The target is a putative 4-hydroxy-4-methyl-2-oxoglutarate aldolase from Burkholderia multivorans. The site considered here is a patch of loops and neighboring strands, where hydrophobic side chains and exposed backbone lie among charged residues.

Target sequence: MTFATTDLCDAHEDKLAAGTLRVLQPALRPYGGAARFAGPAATLKVFEDNTLVRAALEQDGGGRVLVVDGGASLRCALVGGNLGALAEKNGWAGIVVHGCVRDAAELRECKVGVLALATHPRKSDKRGAGERDVPVTVLGTRIAPGEWIYADDDGVLVSATSLT

The starting binder was a nanobody of 126 residues: EVQLVESGGGLVQPGGSLRLSCAASGRIISILAMAWYRQAPGKGRELVAGIWERGGTVYADSVKGRFTISRDNAKNTLYLQMNSLRPEDTAVYYCVARVLRPDIIIPGGGRVYEYWGQGTLVTVSS

A model of the two together, with the target as the first chain:
């Protein structure tokens, strides 16, 4: 099943006007091996701690997109090569990181979407802090658990409902 | 060209209160998140409190119930209300902002930058 974010925007101008379809600010960069991915969001709110990120990716992804709101911190990486491999193994469609990633060469070899603000070579803490299954904010856009992510080379969309 | 200007530090007795402020200025599309960090003598820099653009806060365990982070989005100003101060709160306090700005290399795009203030010293004498 194939989509294009441009086609989705053209077909759903009413949802764009109503705010039930939103376009993320164009500040995320691709690091994963899949340029196109989509799925319902699983959300995490963390701050320089990736314990919950690993815990989420250890579960069956079921074609979901893990949205990690790291508060836009540029001080450490929340996702590295091992977590990219874990996401692929467990059937996640992708990971969207409001923060940094590392191991860019390894992530590029994983057959999942990975979007992030930047890379950082330092790892994050593992203190078990954070919240899961709560609304998060990525580049000024609110994303609730279960909302749909559509990403390709032209951008990232968030929809209250499935568009496919 | 984004500047963070911190104020409100100083000398205070244990049990006292201080309010830190941090004003952000410059070319900004939006401030995505702000935070306070502190660095005590001989120690690493630690998170004190953080605040996301749409609310949502995080606090270090050592300050929960005593410190309150807030922001005034209209003024691009971050605050830290510090109550029941203890000698172990003595540190240089730093304001940090994660700011979305226009990308100078990719026209029409945005880029997230991290800006730090110069720090303000808080001394709690005992």
């Amino acid at each position: 099943m194939t989509f294009a974010t441009t086609d989705l925007c053209d077909a759903h101008e009413d949802k764009l006007a109503a705010g039930t379809l939103r376009v993320l600010q164009p500040a995320l960069r691709p690091y994963g091996g899949a340029a196109r991915f989509a799925g319902p969001a699983a959300t995490l709110k963390v701050f320089e701690d990736n314990t919950l990120v690993r815990a989420a990716l250890e579960q069956d992804g079921g074609g979901r997109v893990l949205v990690v709101d790291g508060g836009a911190s540029l001080r450490c990486a929340l996702v590295g090569g091992n977590l990219g491999a874990l996401a692929e193994k467990n059937g996640w469609a992708g990971i969207v990181v409001h923060g940094c990633v590392r191991d860019a060469a390894e992530l590029r070899e994983c057959k999942v979407g990975v979007l992030a603000l930047a890379t950082h070579p330092r790892k994050s803490d593992k203190r078990g802090a954070g919240e899961r299954d709560v609304p998060v904010t990525v580049l000024g856009t609110r994303i609730a658990p279960g909302e749909w992510i559509y990403a390709d080379d032209d951008g990232v969309l968030v929809s209250a409902t499935s568009l496919t | 060209e984004v500047q963070l200007v911190e104020s409100g530090g100083g000398l205070v007795q244990p049990g006292g209160s201080l309010r830190l402020s941090c004003a952000a200025s410059g070319r900004i599309i939006s401030i995505l998140a702000m935070a306070w960090y502190r660095q005590a003598p001989g120690k690493g820099r630690e998170l004190v409190a953080g605040i996301w653009e749409r609310g949502g806060t995080v606090y270090a365990d050592s300050v929960k119930g005593r410190f309150t982070i807030s922001r005034d989005n209209a003024k691009n100003t971050l605050y830290l209300q510090m109550n029941s101060l203890r000698p172990e709160d003595t540190a240089v306090y730093y304001c940090v902002a994660r700011v979305l700005r226009p990308d100078i290399i990719i026209p029409g795009g945005g880029r997230v930058y991290e800006y730090w203030g110069q720090g303000t010293l808080v001394t709690v004498s005992s």

Residues are numbered sequentially along each chain, without an antibody numbering scheme. Every structure, gain, loss and tie described here was computed rather than measured. Each variant was made from the best design so far, called the reference, and compared with it.

The first variant was A35M/L100Y/G109I. In the binder's CDR1 loop, Ala35 grazed target Phe47, while in CDR3, Leu100 rested on target Gln25 and Gly109 brushed target Pro26. The variant ranked lower and was dropped. It could not be placed reliably on the target, so no contact explained the loss.

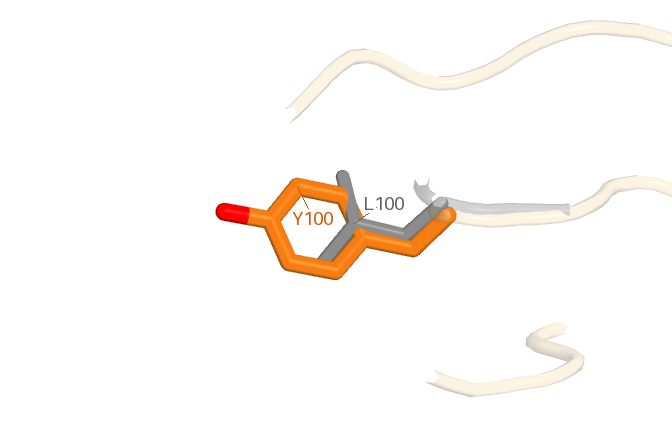
L100Y is shown with the old binder laid onto the new pose, the old side chain gray and the new one orange, while target residues, blue in other close-ups, are too distant to be drawn. Only one of the repeated predictions is pictured each time, with dashes for its possible hydrogen bonds; the discussion ignores those that don't recur across predictions.

R98N shortened a CDR3 arginine that lay against target Phe47, Ala72 and Ser73, with a hydrogen bond to Ser73 and a salt bridge to Glu48. The change was predicted to improve binding greatly and entered the reference. Asn98 hydrogen-bonded to the target's Ala72 backbone and Arg75. Binder Tyr37 and Val96 also gained contacts with Arg75, although CDR3 lost links to target Arg29 and Pro26. Removing a long, positive side chain may have let Arg75 settle against the binder.

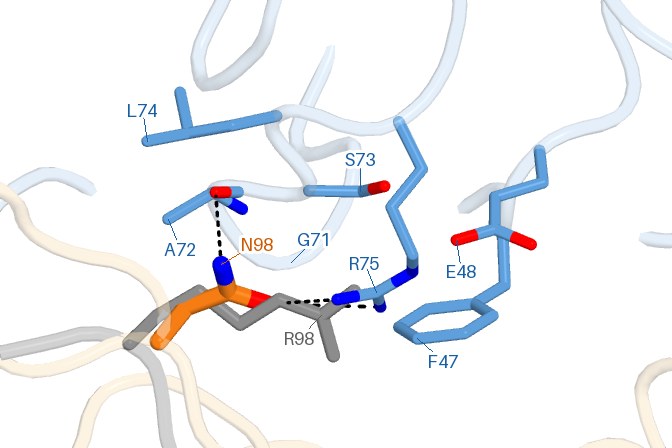
R98N is shown among target residues including Glu48, Ala72, Ser73 and Arg75.

Next came R54D/N98R/G110Y. In CDR2, Arg54 touched target Thr137 and bonded to the Gly140 backbone; binder Asn98 held the bonds just described, and Gly110 skimmed target Pro26 and Ala27. This variant ranked higher and became the reference. Asp54 formed a salt bridge with target Lys45 and a hydrogen bond with Thr137, despite the nearby negative charge of Asp69. Binder Tyr110 leaned on target Pro26, and Arg98 recovered its bridge to target Glu48. Since arginine had fared much worse than asparagine before, the other changes probably outweighed its return.

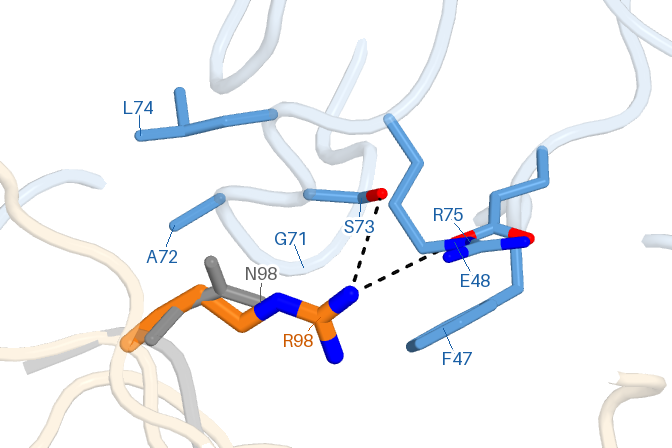
N98R is shown with target Phe47, Glu48, Ser73 and Arg75.

E114F replaced a CDR3 glutamate that touched target Leu74 and hydrogen-bonded to its backbone. The variant was expected to be a far weaker binder, and no dependable pose emerged. Phenylalanine cannot make that bond, and its ring may also have been too bulky here.

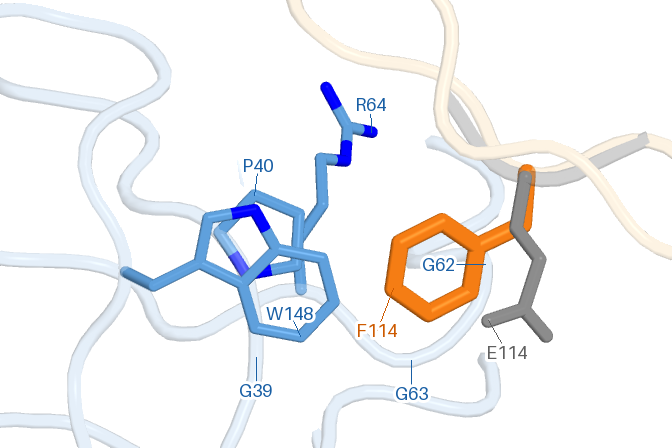
E114F is shown with the old binder laid onto the new pose, near target Pro40, Arg64 and Trp148.

W52F/L100V/V112W altered CDR2 and CDR3 together. Binder Trp52 covered target Lys45, Val46, Phe47 and Gly71 and bonded to Asp69; Leu100 met target Gln25, and Val112 met target Leu117. The combination ranked far worse. Its placement was uncertain, and the loss could not be assigned to any one change.

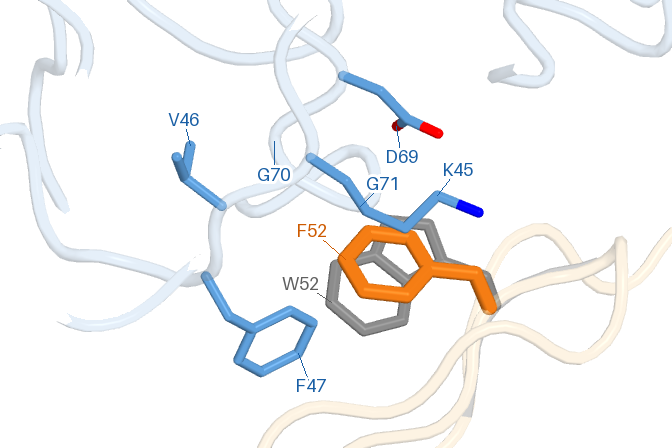
W52F is shown beside target Lys45, Val46, Phe47 and Asp69.

In E53L/D54W/L100G, the outgoing Glu53 lightly touched target Thr137 and Gly140, Asp54 paired with target Lys45, and Leu100 lay on target Gln25. By the model, this variant was much less likely to bind. No trustworthy pose was found, though losing the salt bridge plausibly contributed.

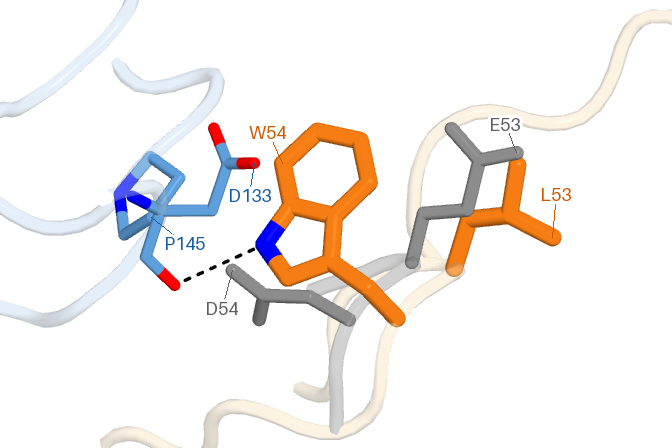
D54W and E53L are shown with the old binder laid onto the new pose, near target Asp133 and Pro145.

L32M exchanged a CDR1 leucine nestled against target Ala72 and Leu139. Predicted binding was about the same, so leucine stayed. Met32 kept those contacts and reached target His98, while binder Glu114 lost its hydrogen bond. Either hydrophobic side chain seemed able to fill this spot.

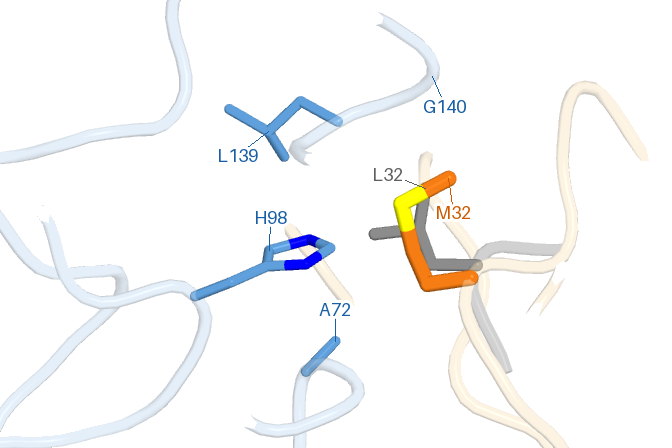
L32M is shown with target Ala72, His98, Leu139 and Gly140.

L100H put a polar ring where the binder's leucine contacted target Gln25. It ranked about level with the reference and was not kept. His100 additionally touched target Pro26 and Leu139 and bonded to the Pro26 backbone, but binder Arg98 and Glu114 lost hydrogen bonds. The local gain may have been cancelled elsewhere along CDR3.

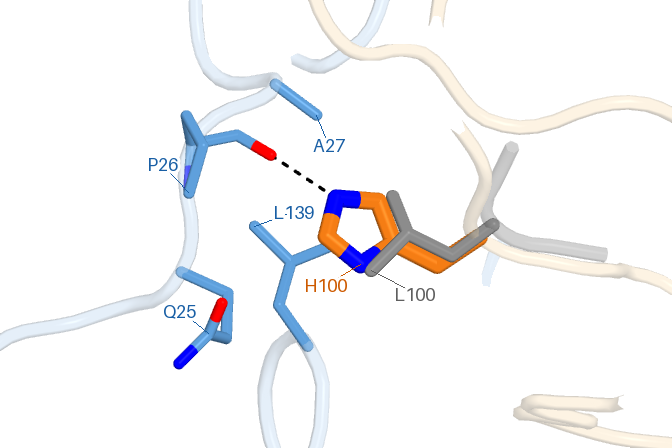
L100H is shown with target Gln25, Pro26, Ala27 and Leu139.

L100Q replaced the same leucine, still against target Gln25, with a flexible amide. This change was predicted to impair binding. Gln100 still touched Gln25, and binder Tyr110 even gained a backbone bond to target Pro26, so the contacts did not explain the result.

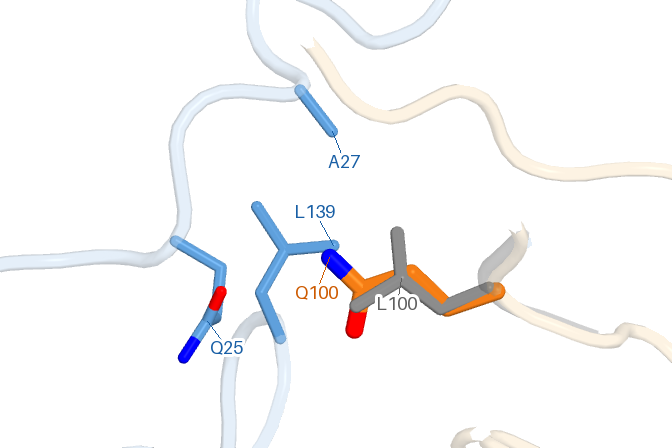
L100Q is shown near target Gln25, Ala27 and Leu139.

D54Y changed only the binder aspartate that engaged target Lys45 and Thr137. The variant ranked far lower. Tyr54 made just glancing contact with target Thr137 and Gly140, and binder Glu114 let go of target Leu74. Together with the arginine and tryptophan results, this suggested that a short, negative side chain suited the space beside Lys45 better than a large one.

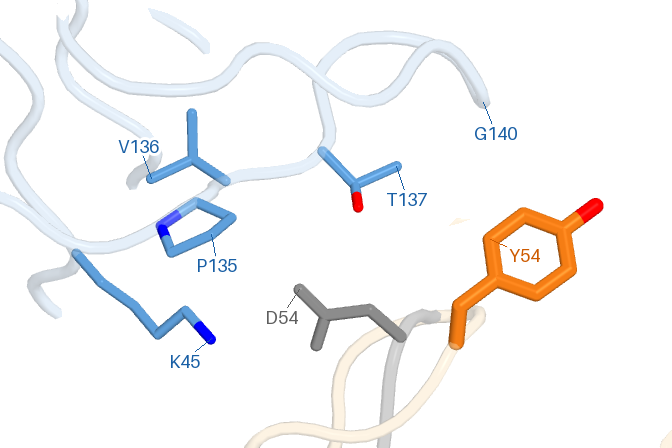
D54Y is shown with target Lys45, Pro135, Thr137 and Gly140.

W52F/V58H/Y110N followed. Binder Trp52 lay across target Lys45 to Phe47 and bonded to Asp69, Val58 in CDR2 touched target Phe47, and Tyr110 sat on target Pro26. Expected to be a stronger binder, the variant became the reference. Phe52 covered the same patch without the hydrogen bond, His58 stayed on Phe47, and Asn110 bonded to target Gln25 and, backbone to backbone, Pro26. No change could take sole credit, but the tryptophan's hydrogen bond appeared dispensable.

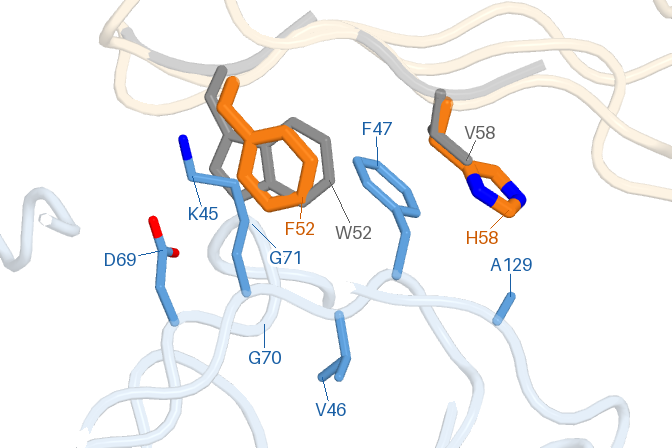
W52F and V58H are shown with target Lys45, Phe47, Asp69 and Gly71.

A33P introduced proline where a CDR1 alanine abutted target Gly71. The ranking hardly moved, and alanine was retained. Pro33 added contact with target Ala72, while binder Arg98 lost its salt bridge to target Glu48, perhaps an even trade.

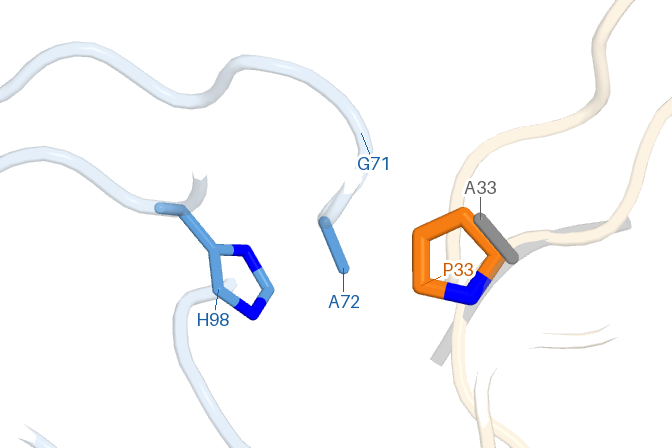
A33P is shown beside target Gly71, Ala72 and His98.

E53S/R101Q/R111E rearranged the binder's charges. Glu53 touched target Thr137 and bonded to the Gly140 backbone; in CDR3, Arg101 had no lasting partner and Arg111 sat near the similarly charged target Arg29. Predicted binding was essentially unchanged, and the reference stood. Glu111 formed a salt bridge to Arg29, but binder Asp103 lost its own, and Ser53 only grazed Thr137. The new bridge probably just replaced the old one.

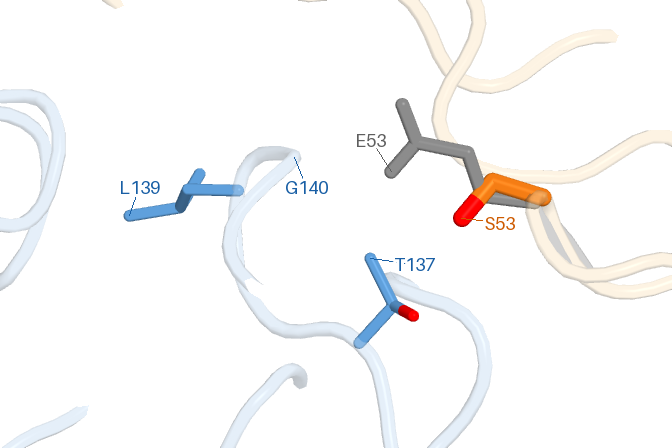
E53S is shown with target Thr137, Leu139 and Gly140.

In H58V/G109R/R111L, the replaced residues were His58 on target Phe47, Gly109 at the edge of target Pro26, and Arg111 near target Arg29. The variant ranked worse. Val58 kept the Phe47 contact, Leu111 scarcely reached Arg29, and Arg109 brought a positive charge close to it, while binder Asp103 lost its salt bridge. Poorer charge pairing may have mattered, but no change was isolated.

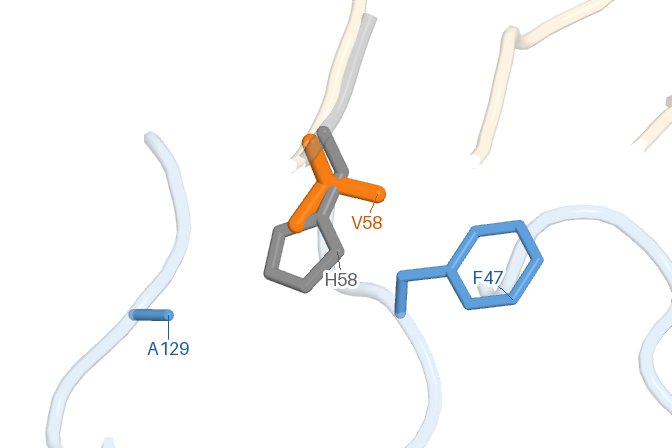
H58V is shown with target Phe47 and Ala129.

S30I/A33S/G109R involved CDR1 Ser30, which had no stable contact, Ala33 against target Gly71, and Gly109 again beside target Pro26. By the model, this variant was more likely to bind, and all its changes were carried forward. Ser33 hydrogen-bonded to the Gly71 backbone, Ile30 brushed target Leu139 and Gly140, and Arg109 found no steady partner. A small hydroxyl side chain suits exposed backbone and may have helped offset lost bonds to target Arg29 and Gln25, though it was not tested alone.

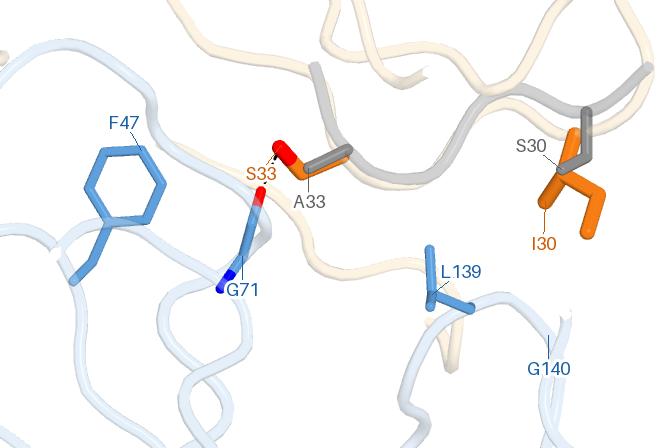
A33S and S30I are shown with target Phe47, Gly71, Leu139 and Gly140.

I30R/F52W/H58V replaced Ile30, loosely beside target Leu139 and Gly140, along with Phe52 and His58, which both touched target Phe47. It ranked about the same and was set aside. Arg30 settled on Gly140 and Trp52 restored the bond to target Asp69, but binder Glu53 lost its contacts. Both aromatic residues seemed acceptable at position 52.

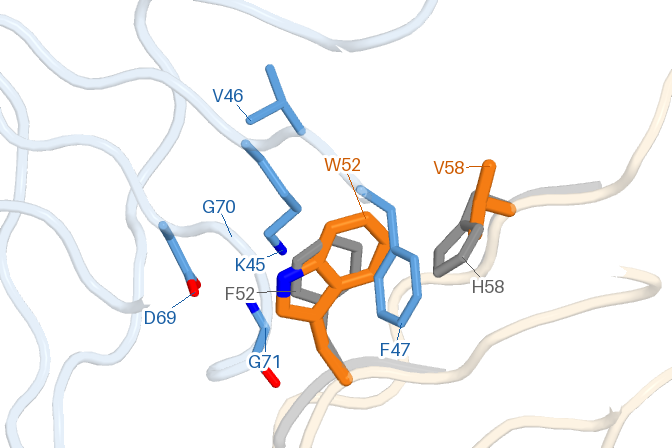
F52W and H58V are shown with target Lys45, Val46, Phe47 and Asp69.

H58V was then made alone, at the histidine resting on target Phe47. It ranked slightly higher and became the reference. Val58 touched the same residue, so the contacts did not explain the small gain, though a compact nonpolar side chain may suit the phenyl ring a little better.

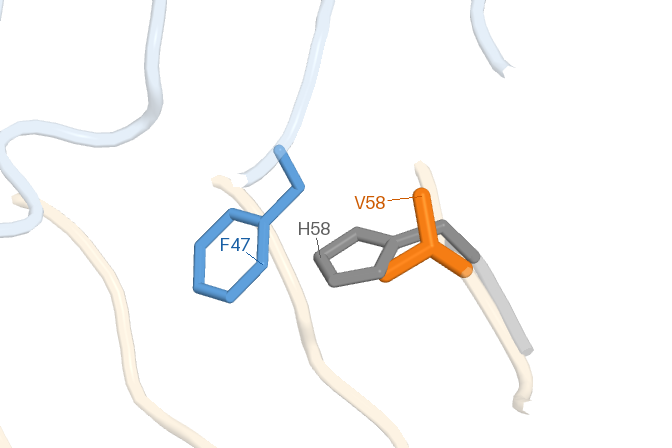
H58V is shown against target Phe47.

I30H/S33F/N110I changed Ile30 near target Leu139 and Gly140, Ser33 bonded to target Gly71, and Asn110, by now only skimming target Gln25 and Pro26. The combination was predicted to impair binding severely. His30 lay on Gly140, Ile110 on Gln25 and Pro26, and Phe33 on Gly71 and target Phe47. However, the serine's hydrogen bond was gone, and binder framework residue Tyr37 lost its hold on target Glu48 and Arg75. The large ring at position 33 may have wedged the surfaces apart, although the other changes could have contributed.

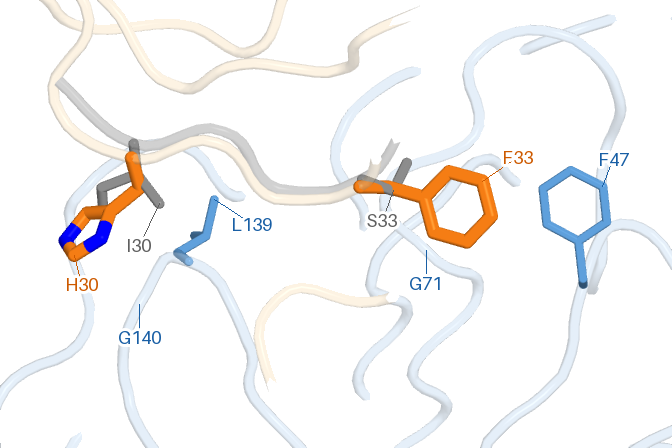
S33F and I30H are shown with target Phe47, Gly71, Leu139 and Gly140.

The best design overall was the one produced by H58V alone. It differed from the start by S30I/A33S/W52F/R54D/G109R/G110N, ranked far higher than the start, and had a confidently predicted interface.

Final sequence: EVQLVESGGGLVQPGGSLRLSCAASGRIIIILSMAWYRQAPGKGRELVAGIFEDGGTVYADSVKGRFTISRDNAKNTLYLQMNSLRPEDTAVYYCVARVLRPDIIIPGRNRVYEYWGQGTLVTVSS

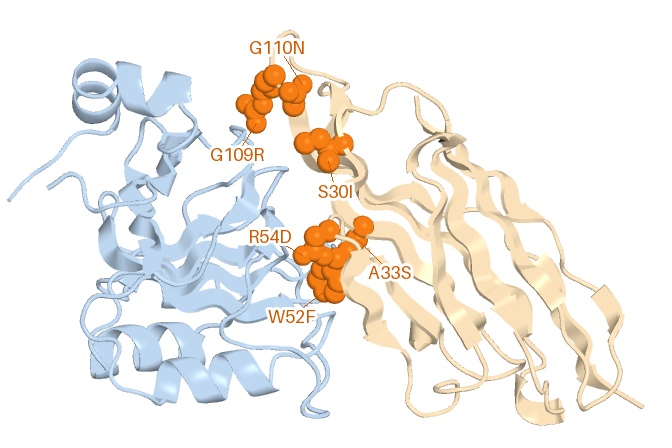
The whole final complex is shown with the target pale blue, the binder pale orange and the side chains that differ from the start as orange spheres.

Against this target, the predictions favored a CDR2 with an aromatic ring at position 52 over target Lys45 to Phe47, an aspartate at 54 paired with Lys45, and, slightly, valine over histidine at 58. In CDR1, they favored a hydrophobic residue at 32 against target Ala72 and Leu139, and a small one at 33 beside target Gly71. The binder's framework also took part, with Tyr37 on target Glu48 and Arg75, Leu47 on target Phe47 and Trp116 on target Arg75, though these positions were never varied.

In CDR3, the predictions favored glutamate at 114 for the target's Leu74 backbone, and leucine or histidine over glutamine at 100. Binder Arg98 bridged to target Glu48 in the final design, yet asparagine ranked far higher in the only direct comparison. The changes to avoid were bulky aromatics at 54 and 114, and probably at 33. Added contacts brought no predicted benefit in several variants that gave up existing ones, so each change is best judged across the whole interface.